# Side-chain replacements in an antibody Fv against a Rhodovulum AsnC family regulator

The target is an AsnC family transcriptional regulator from Rhodovulum, possibly a single domain of it: MSTCVFVQLRCRPGKTYEVAEDIVLRELHSELYSTSGVYDLLLKLYIPEGEDVGKFINDRLLDIPGIERSLTTLTFKAF

The starting design is an antibody Fv: VH: EVQLQQSGPELEKPGASVKISCKASGYDITSSSVNWVKQSNGKSLEWIGNIFTPLDYVSYNQKFKGRATLTVDKSSSTAYMQLKSLTSEDSAVYYCARREFDAYGRHYWGQGTTLTVSS VL: DIQMTQSPASLSASVGETVTITCRASKNVKKSLAWYQQKQGKSPQLLVYNANYLGEGVPSRFSGSGSGTQFSLKINSLQPEDFGSYYCQHDYYGPRTFGGGTKLEIK

Folding the sequences together gives this model.
């Protein structure tokens, strides 16, 4: 069973759409949004059961050029 | 249930254009990407491109850039792949696919559309 | 672009045998590799994603392994329904590409 997590990304000024295009090509996300506030993008991800969540995100997502900061939110129960 | 239903077989002459449709049901096509894949001779698979409507983003395999055009009609939940200036080398089966994973690790493929280009 | 080199191009095996198909990427794709099975006249179907996770409904006799540039698909105890074509594909960074395919035939 996959684990649902949310990742918020802050991108270097002017790079948000380039980062989003790279995410789209990797097809890691279930949902992807641009957002207002401190972060620029919000991703919904399903991570394979048994994976180290931090390592998965770092290895598969955070090497995209233009990402300055990330925040991962784990989920426990969907209602 | 998620389904991708493609238009039927096409027979065209060299130099013509063709437009293949891929109708999505069971999910919101305007919030995910649609991939197009060509299969030649029942063997070789080639990625044609990807369209992601939320960003107005289309990425093409360089081999098809300029001849292939990917679009989505949001009101009908239908993706289209248009291929211009057809040659016999374009004779193939063309697939649309949704490749983002759901919670169950599933991809979804259309049934394929056969294109025959002959004099 | 990342090139995928798949081997062997064809393979003959008997029911009950175990076979292994390999795929090499020209650049590090981490674990962003999928395996597809295609029966004649049908669309490709997902077998393995993220290098080693089985798609829904895929029998446990299939297993994927590898990371980086070297990947394998193993099929234990072949069944009649396993004959067909197999493809690897990366979905890491940039335009994605397929391996050349492996046709698995009855010996």
């Amino acid at each position: 069973m996959s684990t649902c997590v949310f990742v918020q990304l802050r991108c270097r000024p002017g790079k948000t759409y380039e980062v989003a295009e790279d995410i789209v090509l990797r097809e890691l996300h279930s949902e992807l949004y641009s957002t207002s506030g401190v972060y620029d993008l919000l991703l919904k991800l399903y991570i394979p059961e048994g994976e180290d969540v931090g390592k998965f995100i770092n290895d598969r997502l955070l090497d995209i050029p233009g990402i300055e900061r990330s925040l991962t939110t784990l989920t426990f129960k969907a209602f | 249930e998620v389904q991708l239903q493609q238009s039927g077989p096409e027979l065209e002459k060299p130099g013509a254009s063709v437009k293949i449709s891929c109708k999505a049901s069971g999910y919101d096509i305007t919030s995910s990407s649609v991939n197009w894949v060509k299969q030649s001779n029942g063997k070789s698979l080639e990625w044609i491109g990807n369209i992601f409507t939320p960003l107005d983003y289309v990425s093409y395999n360089q081999k098809f850039k300029g001849r292939a055009t990917l679009t989505v009609d949001k009101s009908s939940s239908t993706a289209y792949m248009q291929l211009k200036s057809l040659t016999s080398e374009d004779s193939a089966v063309y697939y649309c696919a949704r490749r983002e994973f759901d919670a169950y690790g599933r991809h979804y493929w259309g049934q394929g559309t056969t294109l025959t280009v002959s004099s | 672009d990342i090139q995928m080199t798949q081997s062997p191009a064809s393979l003959s095996a008997s029911v009950g045998e175990t076979v292994t198909i390999t795929c090499r990427a020209s650049k590090n794709v981490k674990k962003s590799l999928a395996w597809y099975q295609q029966k004649q006249g049908k669309s490709p179907q997902l077998l393995v994603y993220n290098a080693n996770y089985l798609g829904e409904g895929v029998p446990s006799r299939f297993s994927g392994s590898g990371s980086g540039t070297q990947f394998s698909l193993k099929i234990n105890s072949l069944q009649p329904e396993d004959f067909g074509s197999y493809y690897c594909q990366h979905d890491y960074y940039g335009p994605r590409t397929f391996g050349g395919g492996t046709k698995l035939e009855i010996k």

Every structure and binding effect here comes from computational prediction, not experiment. Residues are numbered sequentially along each chain.

The starting heavy chain lies against the target helix bearing Y17, A20, E21, V24 and L25. Target loop residue E27 is surrounded by heavy-chain N35, N50 and R99 and light-chain R96. The light chain also reaches target P48, E51, D59, R60 and D63. Each candidate is built from and compared with the best design so far, called the reference.

1. Heavy-chain A103G comes with light-chain G94T. A103 rests on target Y46, while G94 has no steady contact. Provided both are present, the binder's predicted hold on the target stays about the same, and the reference stands. G103 only grazes Y46 and T94 only grazes target L25, so neither seems to add useful surface.

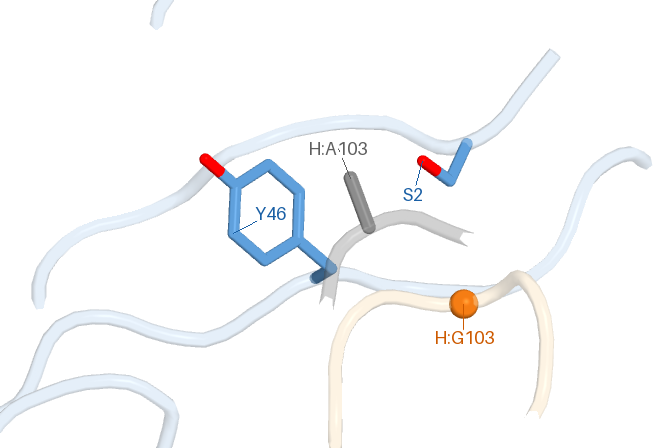
Heavy-chain A103G near target S2 and Y46, with the old binder overlaid on the new pose, the old side chain gray, the new residue orange and the target blue. Each close-up shows one of several predicted models, with close polar atoms joined by dashes; a bond that most other predictions lack is treated as absent in the text.

2. Light-chain Y92W replaces a tyrosine that hydrogen-bonds to target D63. Once it is introduced, the modelled interaction persists essentially unaltered, and the reference stays. The tryptophan lies against target R26 and D63, perhaps making up in surface what it loses in hydrogen bonding.

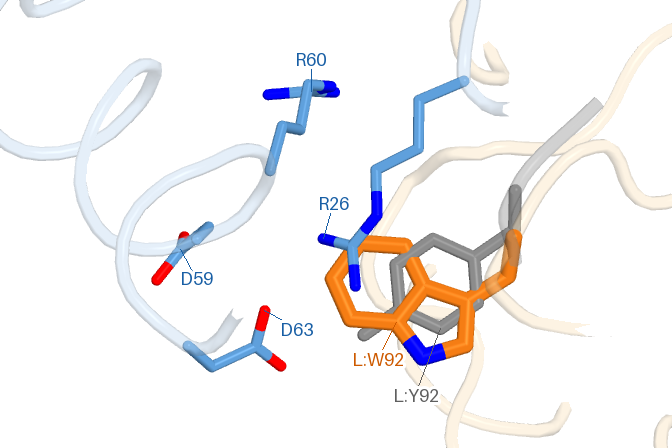
Light-chain Y92W with target R26, D59, R60 and D63.

3. Heavy-chain F52W enlarges a ring that sits against target V24. With this replacement, the binder is expected to bind about as strongly, so F52 remains. The tryptophan meets the same valine and finds no new partner, suggesting that the smaller ring suffices.

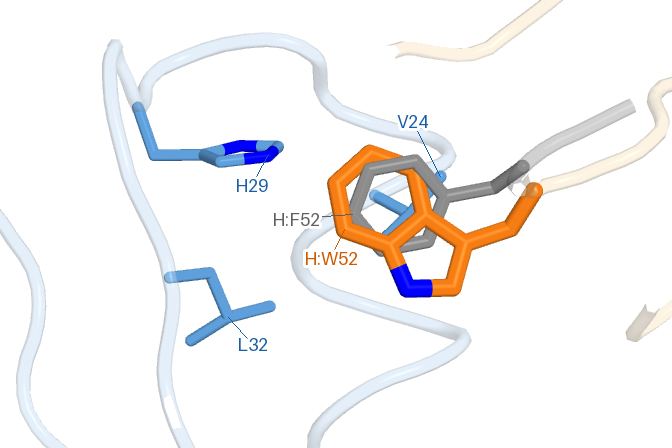
Heavy-chain F52W with target V24, H29 and L32.

4. Heavy-chain N50Y and light-chain N50E replace asparagines that hydrogen-bond to target E27 and R60, respectively. The pair compromises predicted affinity and is dropped. The binder cannot be placed reliably, so contacts offer no explanation. Tyrosine might crowd E27, or glutamate might repel target E51.

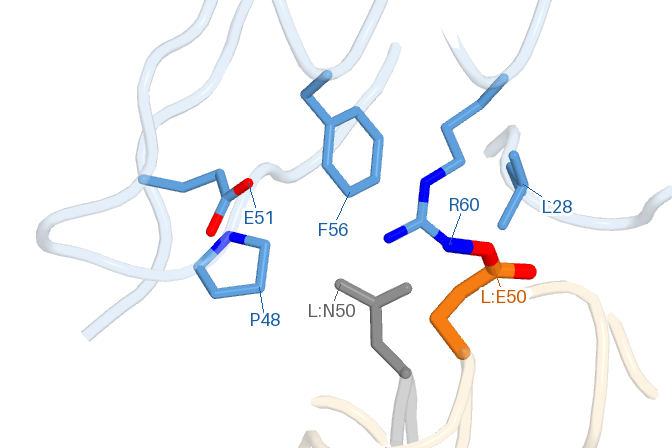
Light-chain N50E with target P48, E51, F56 and R60.

5. Heavy-chain S33V accompanies light-chain Y92K. S33 brushes target E27, and Y92 hydrogen-bonds to target D63. Together the changes increase predicted affinity, and this candidate becomes the reference. V33 fits against target V24 and E27. K92 forms a salt bridge with D63 and a hydrogen bond to the target D59 backbone, despite the nearby positive charge of target R26. Light-chain K30 shifts its salt bridge from D63 to D59. Better packing and charge pairing could both contribute.

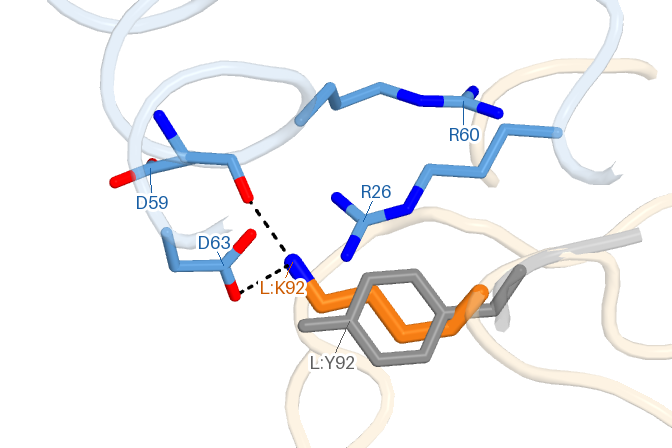
Light-chain Y92K with target R26, D59, R60 and D63.

6. Heavy-chain F101Y/D102L alters CDR-H3, where F101 skims target E27, S30 and Y46, and D102 skims target S2 and Y46. Provided both are present, the predicted hold tightens greatly, making this the reference. Y101 settles against S30 and Y46, and L102 against target F56 and R60. Leucine likely suits an aromatic ring and arginine's hydrocarbon stem, though the credit belongs to the pair.

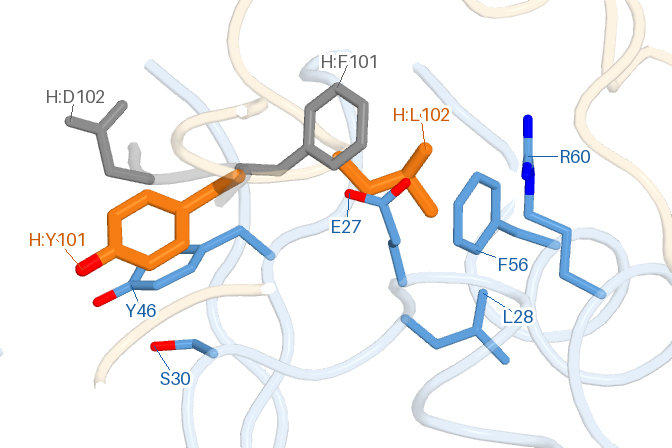
Heavy-chain F101Y/D102L with target E27, S30, Y46, F56 and R60.

7. Heavy-chain L55I is paired with light-chain Y53W. L55 covers target Y17, A20 and V24; Y53 rests on target P48 and hydrogen-bonds to target E51 and the backbone of E49 and E51. Once both are introduced, the modelled interaction weakens, and neither is kept. I55 contacts target E21 instead. W53 reaches target F56 but loses the backbone bonds, and light-chain K30 and K31 lose their salt bridges. These losses probably outweigh the added aromatic surface.

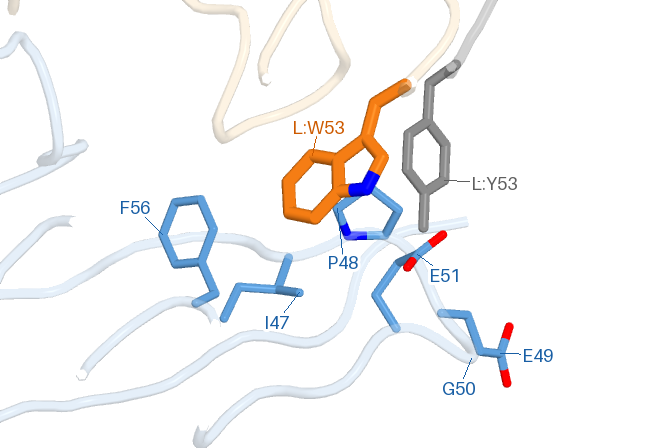
Light-chain Y53W with target P48, E49, E51 and F56.

8. Light-chain N50R replaces the asparagine hydrogen-bonded to target R60. So edited, the binder is predicted to bind far less strongly, and N50 stays. No dependable pose emerges. Repulsion from R60 is plausible, but the glutamate-containing candidate also fell back, so a small neutral side chain may simply fit best.

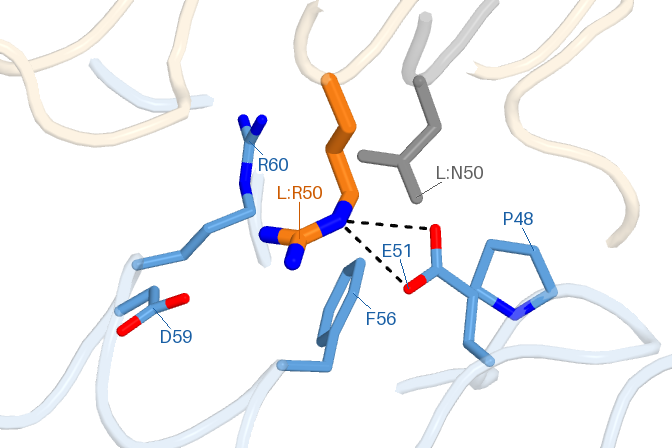
Light-chain N50R with target E51, F56, D59 and R60.

9. Heavy-chain Y104K comes with light-chain K92W. Y104 hydrogen-bonds to target S2, while K92 engages target D63 and the D59 backbone. The pair severely compromises predicted affinity and is discarded. K104 lies against target Y46 without the S2 bond, and W92 has no steady contact. Tryptophan substituted adequately for tyrosine earlier, so the cost probably lies in losing lysine's charge, losing Y104, or both.

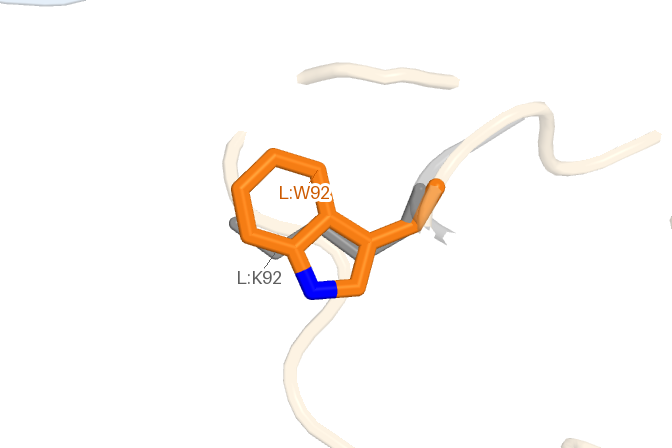
Light-chain K92W, with the old binder overlaid on the new pose and no target residue near enough to draw.

10. Heavy-chain Y101F/L102V trims the residues lying against target S30 and Y46, and F56 and R60, respectively. The change decreases predicted affinity, leaving the reference in place. F101 shifts to target H29 and S30, while V102 contacts target S2 and Y46. Hydrophobicity alone seems insufficient here; leucine's reach, tyrosine's hydroxyl or both may matter.

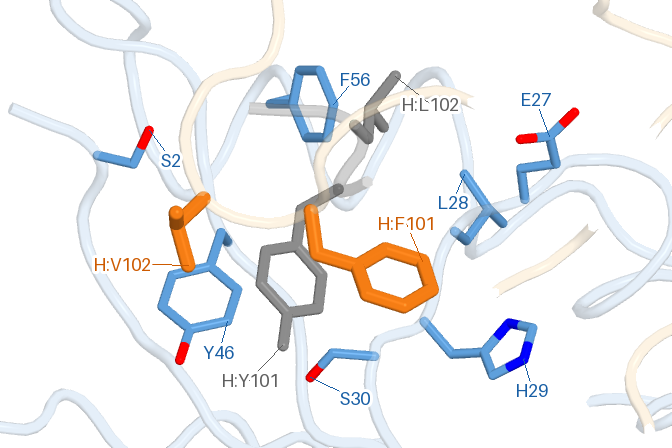
Heavy-chain Y101F/L102V with target S2, H29, S30, Y46 and F56.

11. Light-chain K31R/D91L replaces residues that form salt bridges with target E51 and R60, respectively. Provided both are present, the predicted hold loosens sharply, and the pair is rejected. The pose is too uncertain to interpret. Arginine preserves a charge whereas leucine removes one, making D91L the likelier cause, though it is not tested alone.

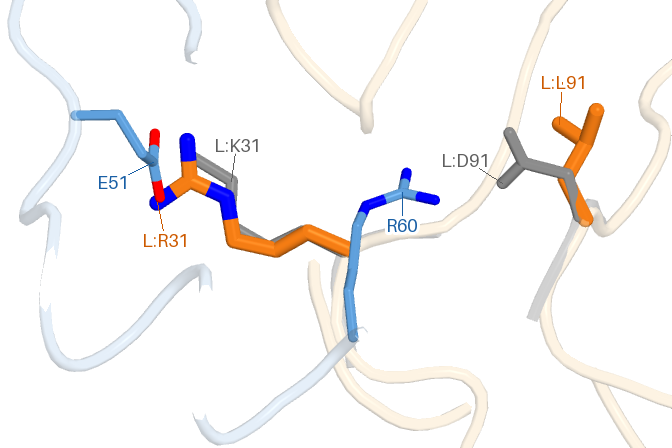
Light-chain K31R/D91L overlaid on the earlier design's pose, with target E51 and R60.

12. Light-chain K92H replaces the lysine bonded to target D63 and the D59 backbone. Once it is introduced, the modelled interaction weakens, so K92 stays. Histidine, shorter and mostly neutral, makes only glancing contact with target R26, D59 and D63. This single replacement supports a role for lysine's reach and charge.

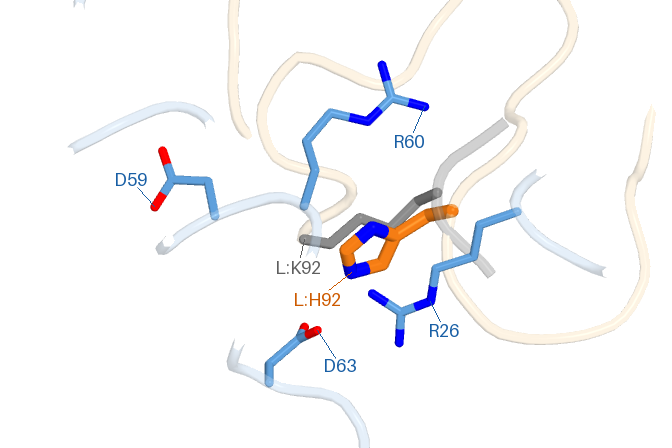
Light-chain K92H with target R26, D59, R60 and D63.

13. Heavy-chain Y57W enlarges the ring lying across target E21, V24 and L25. With it, the binder is expected to bind more strongly, and the candidate becomes the reference. Tryptophan keeps those partners and adds target A20. Its broader face probably covers the helix better, even as heavy-chain W47, F52 and L55 give up some contact.

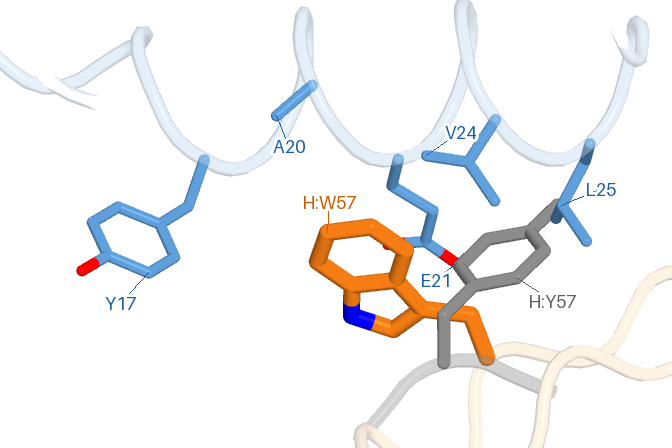
Heavy-chain Y57W with target A20, E21, V24 and L25.

14. Heavy-chain N35L/S59A replaces an asparagine that hydrogen-bonds to target E27 and a serine that grazes target L25. The pair greatly compromises predicted affinity and is not retained. A59 still grazes L25, but L35 has no steady contact. Depriving the enclosed E27 carboxylate of a polar partner is the likelier cost.

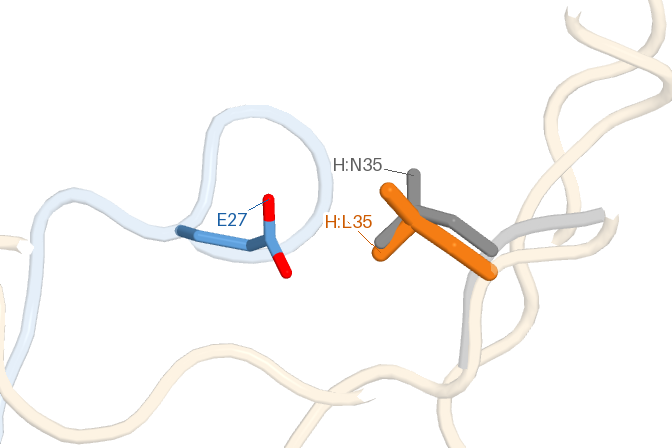
Heavy-chain N35L with target E27.

15. Light-chain S32R replaces a serine that hydrogen-bonds to target R60. The change decreases predicted affinity substantially, so S32 remains. R32 only brushes target R26, L28 and R60, while light-chain N50 and heavy-chain L102 also lose their grip on R60. A bulky positive group among target arginines probably disrupts the whole cluster.

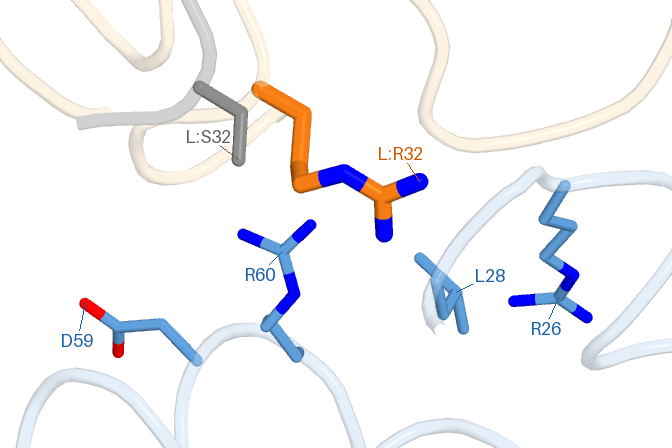
Light-chain S32R with target R26, L28, D59 and R60.

16. Heavy-chain V33D/F52K puts charges in place of residues that both contact target V24, with V33 also touching target E27. Provided both are present, the predicted hold loosens greatly, and the reference stands. No trustworthy pose is found. Charges would likely suit V24 poorly, and aspartate could repel E27.

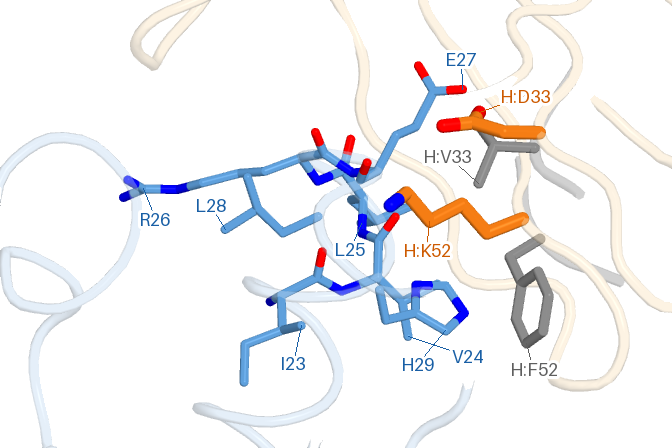
Heavy-chain V33D/F52K overlaid on the earlier design's pose, with target V24, L25, E27 and H29.

17. Heavy-chain R99K and light-chain R96H replace arginines that form salt bridges with target E27 and hydrogen-bond to the backbone of target R26 and L25, respectively. Once both are introduced, the modelled interaction is little altered, and the arginines stay. K99 keeps its salt bridge; H96 loses its own but keeps the L25 bond and rests against that leucine. One positive partner may be enough for E27.

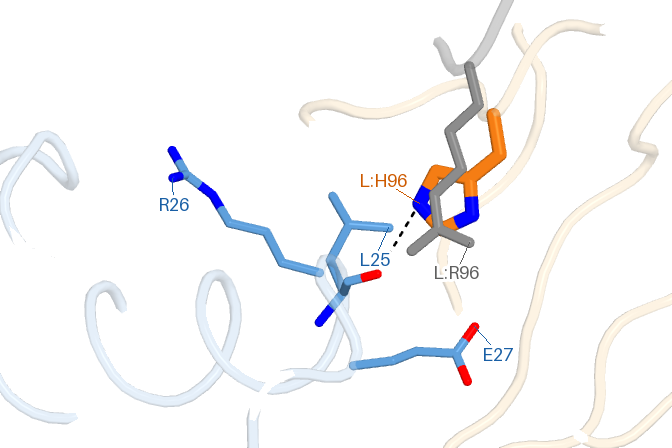
Light-chain R96H with target L25, R26 and E27.

18. Heavy-chain V58T replaces a valine in faint contact with target E21 and L25. So edited, the binder is predicted to bind about as strongly, and V58 is kept. The similarly shaped threonine is just as marginal, suggesting that this position contributes little.

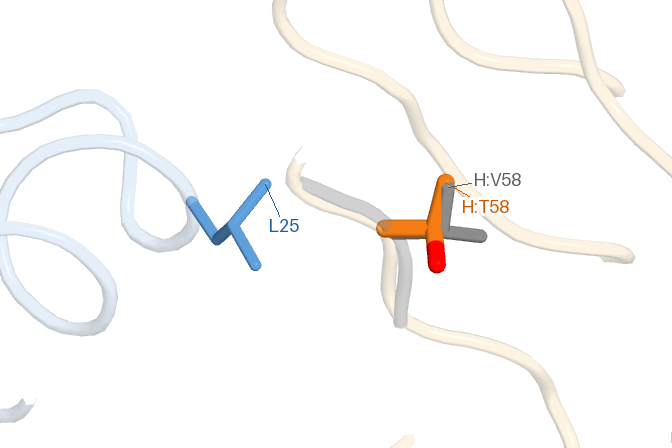
Heavy-chain V58T with target L25.

The best design is candidate 13, carrying heavy-chain S33V/Y57W/F101Y/D102L and light-chain Y92K. It is predicted to bind far better than the start, with a confidently modelled interface.

Its sequence is: VH: EVQLQQSGPELEKPGASVKISCKASGYDITSSVVNWVKQSNGKSLEWIGNIFTPLDWVSYNQKFKGRATLTVDKSSSTAYMQLKSLTSEDSAVYYCARREYLAYGRHYWGQGTTLTVSS VL: DIQMTQSPASLSASVGETVTITCRASKNVKKSLAWYQQKQGKSPQLLVYNANYLGEGVPSRFSGSGSGTQFSLKINSLQPEDFGSYYCQHDKYGPRTFGGGTKLEIK

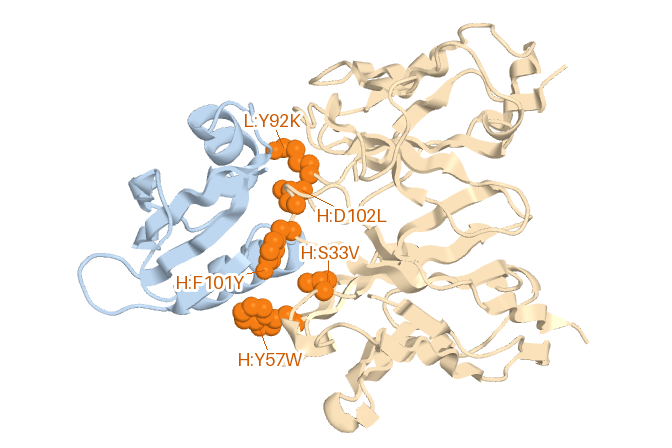
The final complex, with the target pale blue, the binder pale orange and side chains that differ from the start as orange spheres.

The predictions favor nonpolar cover for the target helix from A20 to L25: tryptophan at heavy-chain 57, valine at 33 and an aromatic ring at 52. They also favor heavy-chain Y101 and L102 together, against target S30, Y46, F56 and R60.

The target's charged residues appear to want matched partners. For E27, these are heavy-chain N35 and a positive residue at heavy-chain 99. For R60, they are the compact light-chain S32, N50 and D91. Light-chain lysines 30, 31 and 92 pair with target D59, E51 and D63, while light-chain Y53 bonds to the target's E49–E51 loop.

The predictions argue against arginines beside target R60, charges against V24, and nonpolar replacements for the polar partners of E27 and R60, though several of these warnings rest on paired replacements.